# Mutating a nanobody against a bacterial pRiA4b ORF-3 family protein

A tyrosine on a loop of the target, a bacterial plasmid pRiA4b ORF-3 family protein, lay against both the framework and the CDRs of the starting nanobody. All structures and binding outcomes here were computed, not measured.

Target sequence: MNNYLYQLKITLLKSKPPIWRRFTVPSTFTLDNLHDVVQIVMGWTDSHLHEFIIDAEHYTNDPEGYGDGLPSNKYRLNRLIFQEGQTFSYIYDFGDYWVHKIVVEKILPVDSTTEEGKEVTCITGKRASPPEDVGGIYGYMEFCEAIKDSEHKEHDSYVEWVGEDFDPNEFDIDYINIELDEYMSKSPNKR

Starting nanobody: QVQLVESGGGSVQAGGSLRLSCAASGVTGIILIMGWFRQAPGKQREFVAAIYLIIDITYYADSVKGRFTITRDNAKNTMYLQMDSLKPEDTAVYYCNAKIQSGRRPAQDYWGQGTQVTVSS

Predicted starting complex, target first:
């Protein structure tokens, strides 16, 4: 098994304008480690189940999902990803159903780290992820319409619910990378 | 109110074919997944096939791969299961399932009443 660094681009499907992140992970990560990184780059709370769909096979932490799903904590990326341009899907929260497309942009030698030997780094991205529990992409679209229009019948309810600080265009890469550094300080890859 | 109505079940000899239909009505939200499950007498309900509608990917249980084909007609909210090369082991009640999200509520699973498929040896 060869050790590489994968540069991935994740995009939240049906988001308009697009919500996406570009980041790196070691090829030796499990899919569960990749899930943890995605939660951090998206700014989510890891409060729900997830699923990866790769070459029509399902990898999940949900024992009651569709089909004969495989355990996501038992499969490493270097057993599943072989070429640049390969795509796969990631679904977070089977209630809100956040569907993402992940593109393998680059497969690099492990010594190609960009910042002081870091293997896990967020390189760039755009826009805030939808708030947890907003009701999926449909609910988020309605939420965004409501918060920008003070005459919307649900404007006050949504503003109170989200706490007034939500900016759909916010992307705080420095905070994300602090959280990724903390994640890596726990040595998750040795699991 | 969401209703799923199956049709197309029946009896066939081994090696034969059947085509099941599932029509969804009363949908006020977005259908995320449509699929088929089956239950033989004395056994647990098992997954057969599904379509993940947002990513347009089909998924099949190993026992039916290469023999069954799932498709849908978006305009009619109708899903089909073409079952070829049927075996006696395929005998079961076949249930349509849909996962539907309405507004801010978590997605819910809906089930049809089932249609009997019987494959004689």
């Amino acid at each position: 098994m060869n050790n590489y660094l994968y540069q991935l681009k994740i995009t939240l499907l049906k988001s308009k304008p697009p919500i996406w992140r570009r980041f790196t992970v070691p090829s030796t990560f499990t899919l569960d480690n990749l899930h943890d990184v995605v939660q951090i780059v998206m700014g989510w709370t890891d409060s729900h189940l997830h699923e990866f769909i790769i070459d029509a096979e399902h990898y999940t932490n949900d024992p009651e999902g569709y089909g004969d799903g495989l355990p996501s904590n038992k499969y490493r990326l270097n057993r599943l990803i072989f070429q640049e341009g390969q795509t796969f899907s990631y679904i977070y929260d089977f209630g809100d159903y956040w569907v993402h497309k992940i593109v393998v942009e680059k497969i690099l030698p492990v010594d190609s780290t960009t910042e002081e030997g870091k293997e896990v780094t967020c390189i760039t991205g755009k826009r805030a992820s939808p708030p947890e529990d907003v009701g999926g992409i449909y609910g988020y679209m309605e939420f965004c319409e409501a918060i920008k229009d003070s005459e919307h019948k649900e404007h006050d309810s949504y503003v109170e619910w989200v706490g007034e600080d939500f900016d759909p265009n916010e992307f705080d890469i420095d905070y994300i990378n602090i959280e990724l550094d903390e994640y890596m300080s726990k040595s998750p890859n040795k699991r | 109110q969401v209703q799923l109505v199956e049709s197309g079940g029946g009896s066939v000899q081994a090696g034969g074919s059947l085509r099941l239909s599932c029509a969804a009505s009363g949908v006020t939200g977005i259908i995320l997944i449509m699929g088929w499950f089956r239950q033989a007498p004395g056994k647990q309900r098992e997954f057969v096939a599904a379509i993940y509608l947002i990513i347009d990917i089909t998924y099949y249980a190993d026992s039916v791969k290469g023999r069954f084909t799932i498709t849908r007609d978006n305009a009619k909210n109708t899903m089909y299961l073409q079952m070829d090369s049927l075996k006696p082991e395929d005998t079961a009640v076949y249930y349509c399932n849909a996962k539907i999200q309405s507004g801010r509520r978590p997605a819910q699973d809906y089930w049809g009443q089932g249609t009997q498929v019987t494959v004689s040896s």

Numbering runs sequentially along each chain, not by an antibody scheme. That tyrosine, Y66, touched nanobody I33, F37 and F47 and hydrogen-bonded to N97. Each candidate was compared with the parent sequence, the best design up to that point.

## L32->E, Y52->Q and I55->K

This candidate ranked far worse and yielded no reliable pose. In the parent sequence, CDR1's L32 had rested on target Y97, while CDR2's Y52 had hydrogen-bonded to target E51 and covered I53, H58 and I91. Nanobody I55 was peripheral. Polar replacements probably suited these largely nonpolar contacts poorly, though their effects could not be separated.

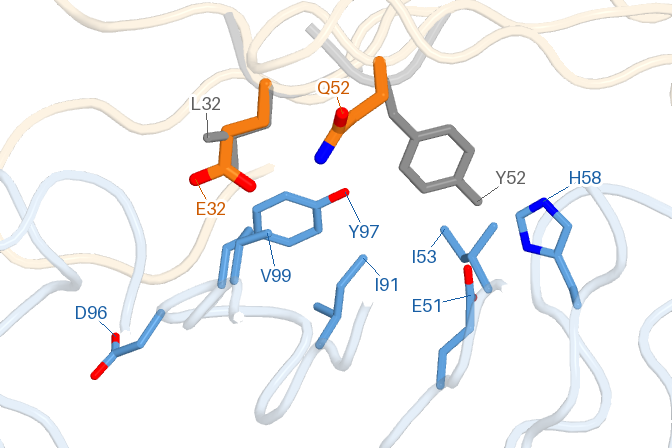
Y52->Q and L32->E overlaid on the earlier pose near target E51, I53, H58 and Y97, with old side chains gray, new ones orange and target residues blue. Here and below, any dashes link polar atoms that lie close in one sampled model; the text follows the consensus of the predictions, so the two can differ.

## I30->E

The predicted effect of this CDR1 mutation was positive. Isoleucine had simply leaned on target Y138, whereas glutamate hydrogen-bonded to it and formed a salt bridge with target K14. A lysine beside a tyrosine hydroxyl is a natural home for a carboxylate. E30 was carried forward.

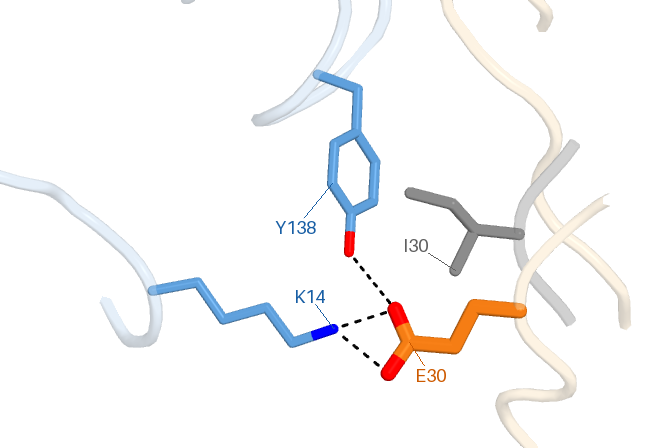
I30->E with target K14 and Y138.

## I33->V, R104->P and D109->Q

Together these made a poorer predicted binder. In CDR1, V33 kept the contact with target Y97 and also reached Y66. In CDR3, proline gave up arginine's contact with target Y158, and position 109 stayed unengaged. Losing arginine's reach was a plausible, unproven cause.

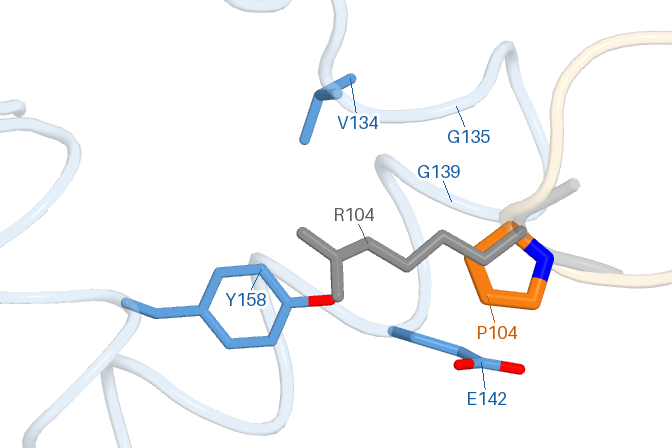
R104->P with target G135, G139, E142 and Y158.

## E30->F

Phenylalanine ranked worse. It lay against target Y138 but could make neither the hydrogen bond nor the salt bridge to K14, suggesting that polar pairing mattered more here than nonpolar surface.

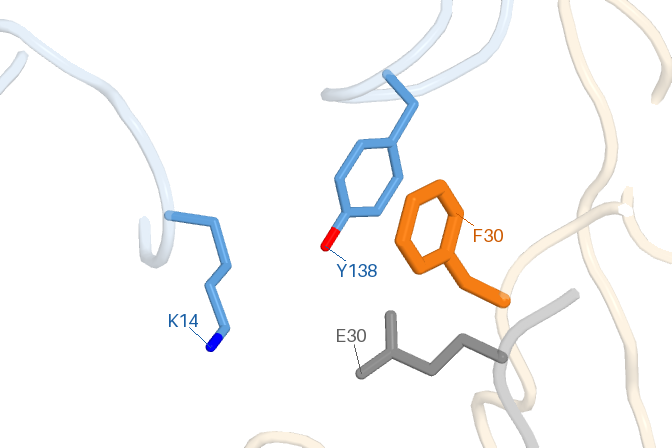
E30->F with target K14 and Y138.

## Y52->V, Y59->W and R105->Y

The model judged this candidate less likely to bind. In CDR2, W59 added target Y66 and D68 to the existing H58 contact, but V52 only grazed the target, losing the E51 hydrogen bond and the broad contact of the ring. CDR3 position 105 remained free. The gap at 52 may have outweighed any gain.

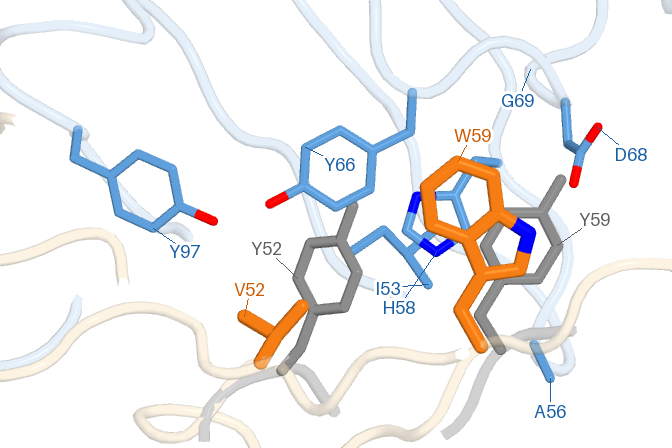
Y59->W and Y52->V with target I53, H58, Y66 and D68.

## I33->H

Histidine was predicted to bind far worse, and no trustworthy pose emerged. Isoleucine had sat against target Y97, close to Y66. A polar ring presumably fitted this aromatic neighborhood badly.

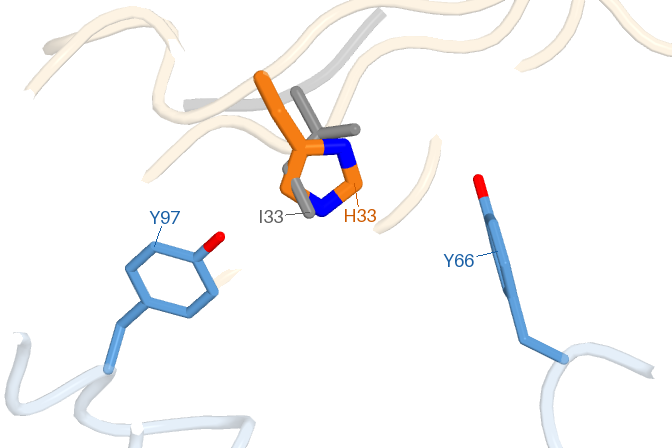
I33->H with target Y66 and Y97.

## L32->K

This mutation also ranked far worse, leaving the pose uncertain. It replaced leucine's nonpolar contact with target Y97 by a charged side chain. As in the candidate carrying E32, charge seemed unwelcome, and this time the position was tested alone.

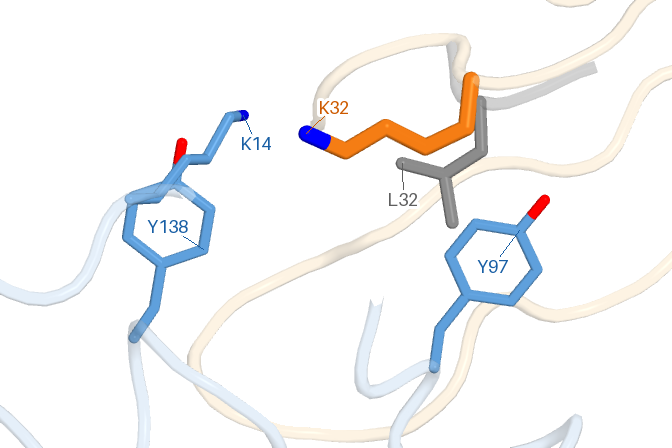
L32->K overlaid on the earlier pose, with target K14, Y97 and Y138.

## I33->A, Y52->I and A107->V

The predicted effect was negative. A33 scarcely reached target Y97, and I52 lost tyrosine's hold on target E51, H58 and I91. In CDR3, V107 kept the backbone hydrogen bond to target G95 and added contact with Y97, apparently too little to offset the smaller side chains.

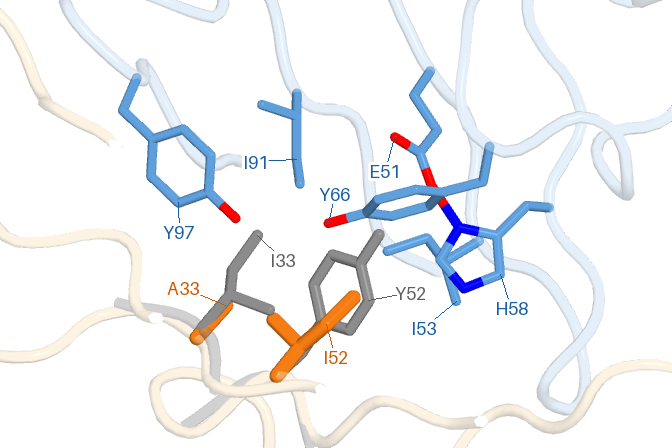
Y52->I and I33->A with target E51, H58, I91 and Y97.

## T58->S

Serine ranked about the same and was not kept. Either residue at this CDR2 position only brushed target A56, so the methyl group seemed to contribute little.

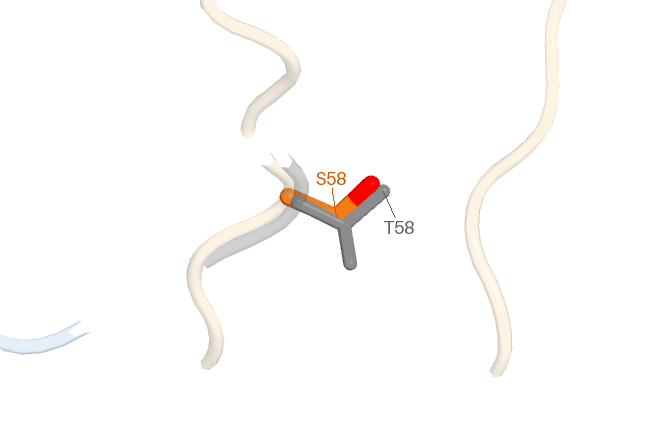
T58->S, with no target residue near enough to draw.

## E30->L, T58->V and K99->R

This combination was predicted to bind worse. L30 lost the polar bonds to target K14 and Y138, and V58 made no lasting contact. In CDR3, lysine had lain along target Y97, whereas R99 only skimmed Y66 and F94. The loss at 30 echoed the phenylalanine result, though 99 may have contributed.

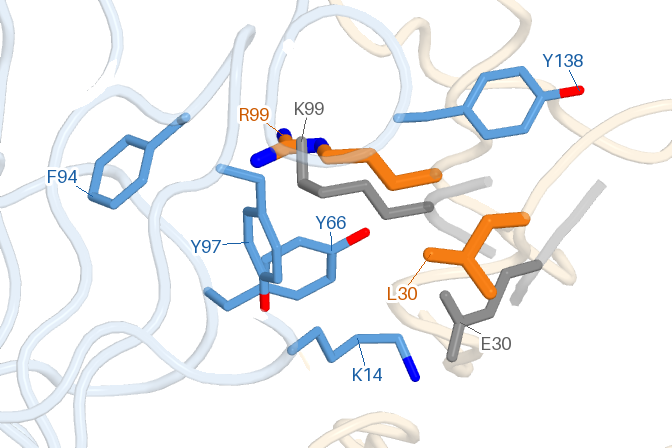
E30->L and K99->R with target K14, Y66, Y97 and Y138.

## I57->S

Serine at this CDR2 position made a better predicted binder. It kept only a trace of isoleucine's contact with target I53, but nanobody I55 now settled against that residue, and A50 against target Y66. The smaller side chain may have let its neighbors sit closer. S57 joined the parent sequence.

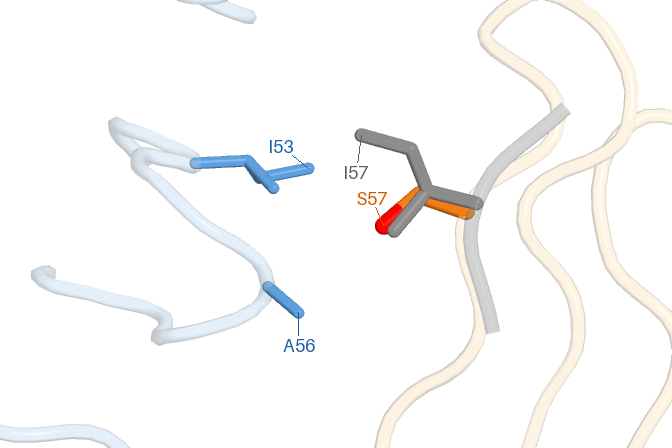
I57->S with target I53 and A56.

## L32->H, T58->D and R104->Q

The candidate ranked worse. H32 still met target Y97, and D58 remained marginal. In this parent sequence, R104 had formed salt bridges with target E142 and E154 and a hydrogen bond to Y158, while glutamine touched only G139. The acidic helical patch probably favored a long, positive side chain, although the other mutations could share the blame.

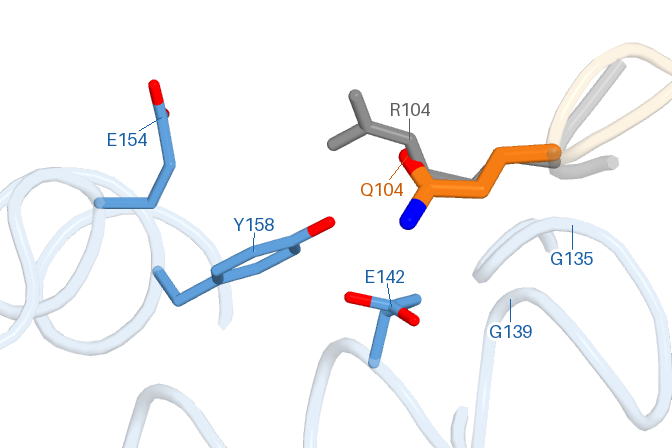
R104->Q with target G139, E142, E154 and Y158.

## I33->V, Q101->K and S102->D

By the model, this candidate was more likely to bind. V33 kept target Y66 but released Y97. In CDR3, Q101 had hydrogen-bonded to the backbone of target D96; K101 lay against that acidic residue and bonded to the G135 backbone instead. Position 102 made no stable contact, and nanobody Y52 lost its bond to target E51.

Lysine beside an aspartate is chemically reasonable, but no single mutation could be credited. All three were carried forward, including V33, earlier part of a poorer candidate.

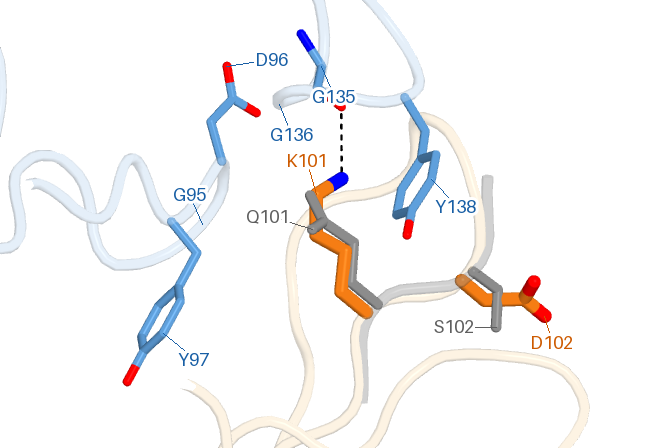
Q101->K and S102->D with target D96, Y97 and G135.

## Y52->Q, T58->D and R104->P

These mutations were predicted to bind worse, and the nanobody adopted a different pose. Q52 traded tyrosine's contacts with target H58, Y66 and I91 for hydrogen bonds to S89 and the I53 and D55 backbone. D58 made no persistent contact, and P104 lost target Y158. The new hydrogen bonds apparently did not compensate.

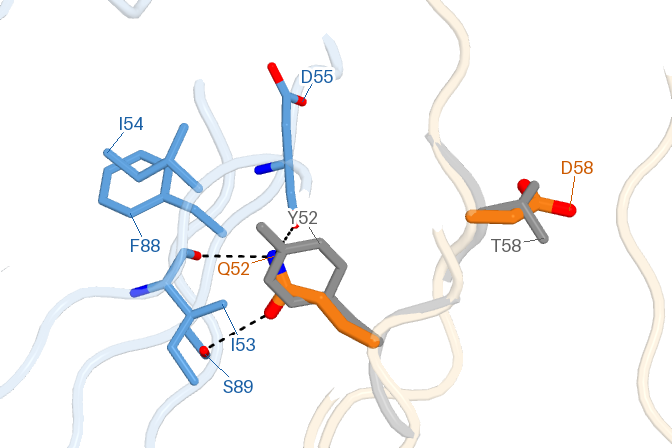
Y52->Q and T58->D with target I53, D55 and S89, the old binder overlaid on the new pose.

## S57->M, R105->N and P106->N

The predicted effect was strongly negative, with no dependable pose. Methionine restored bulk where serine had helped. In CDR3, P106 had rested on target G95, which R105 barely reached. Crowding in CDR2 or a looser CDR3 could each have been responsible.

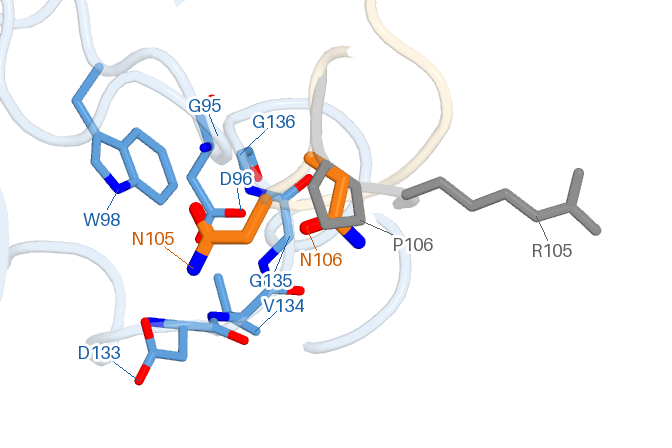
R105->N and P106->N overlaid on the earlier pose, with target G95, D96 and G135.

## P106->M

Methionine ranked worse. Both residues touched target G95, so the contacts offered no explanation. Proline's rigidity may have helped hold CDR3 in shape.

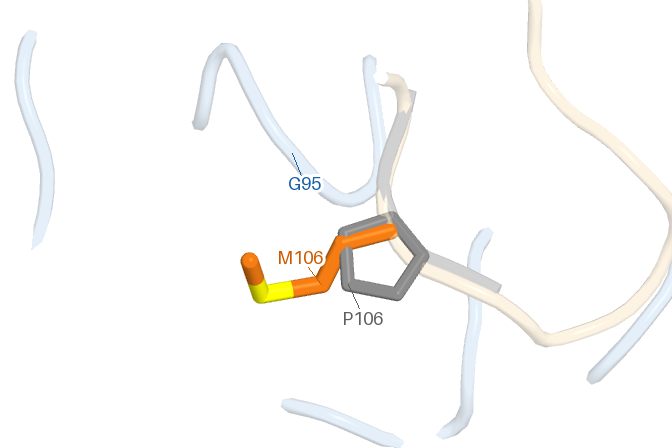
P106->M with target G95.

## R105->H

Predicted binding was essentially unchanged, and the parent sequence stayed. Histidine, like arginine, only skirted target G95, consistent with a peripheral position.

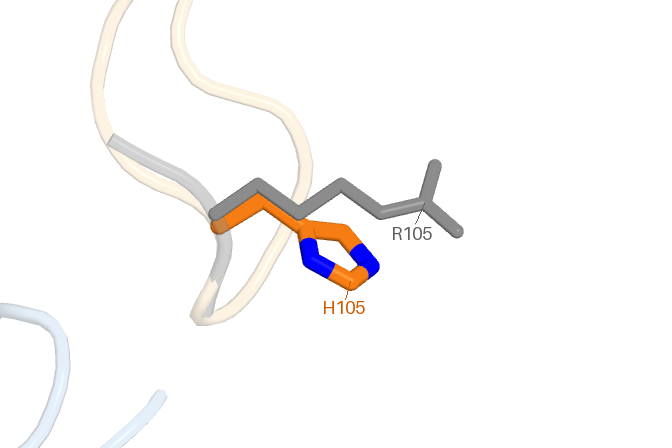
R105->H, with no target residue near enough to draw.

## The final design

The best design carried I30->E, I33->V, I57->S, Q101->K and S102->D. It ranked far better than the start, with a confidently modelled interface.

Final nanobody: QVQLVESGGGSVQAGGSLRLSCAASGVTGEILVMGWFRQAPGKQREFVAAIYLIIDSTYYADSVKGRFTITRDNAKNTMYLQMDSLKPEDTAVYYCNAKIKDGRRPAQDYWGQGTQVTVSS

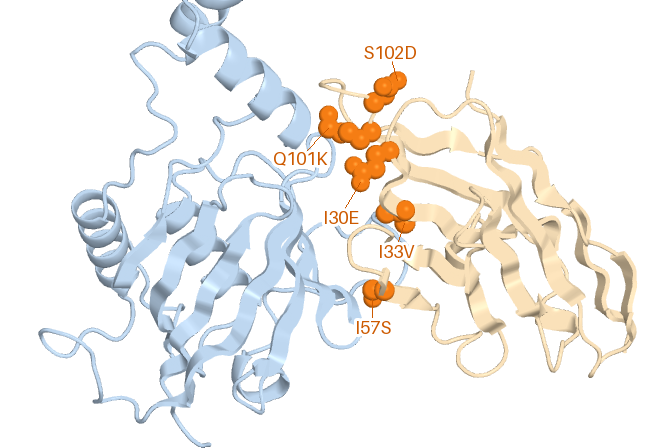
The final complex, with the target pale blue, the nanobody pale orange and the mutated side chains as orange spheres.

## What this target wants from a binder

The predictions favored nonpolar side chains around target Y66 and Y97: leucine at nanobody position 32 and valine or isoleucine at 33, supported by F37, F47, Y59 and the hydrogen bond from N97. Every candidate that replaced Y52 ranked worse, always with other mutations, suggesting that target I53, H58 and I91 suited a broad aromatic ring.

Around that core, the model preferred glutamate at 30, facing target K14, small serine at 57, and proline at 106, over target G95. Arginine at 104 near the acidic helices and lysine at 101 beside target D96 also appeared suitable, on evidence from combined mutations only. Positions 58 and 105 tolerated the single changes tried.

The predictions argued against charge at 32, histidine at 33, hydrophobic residues at 30, and giving up Y52, R104 or P106.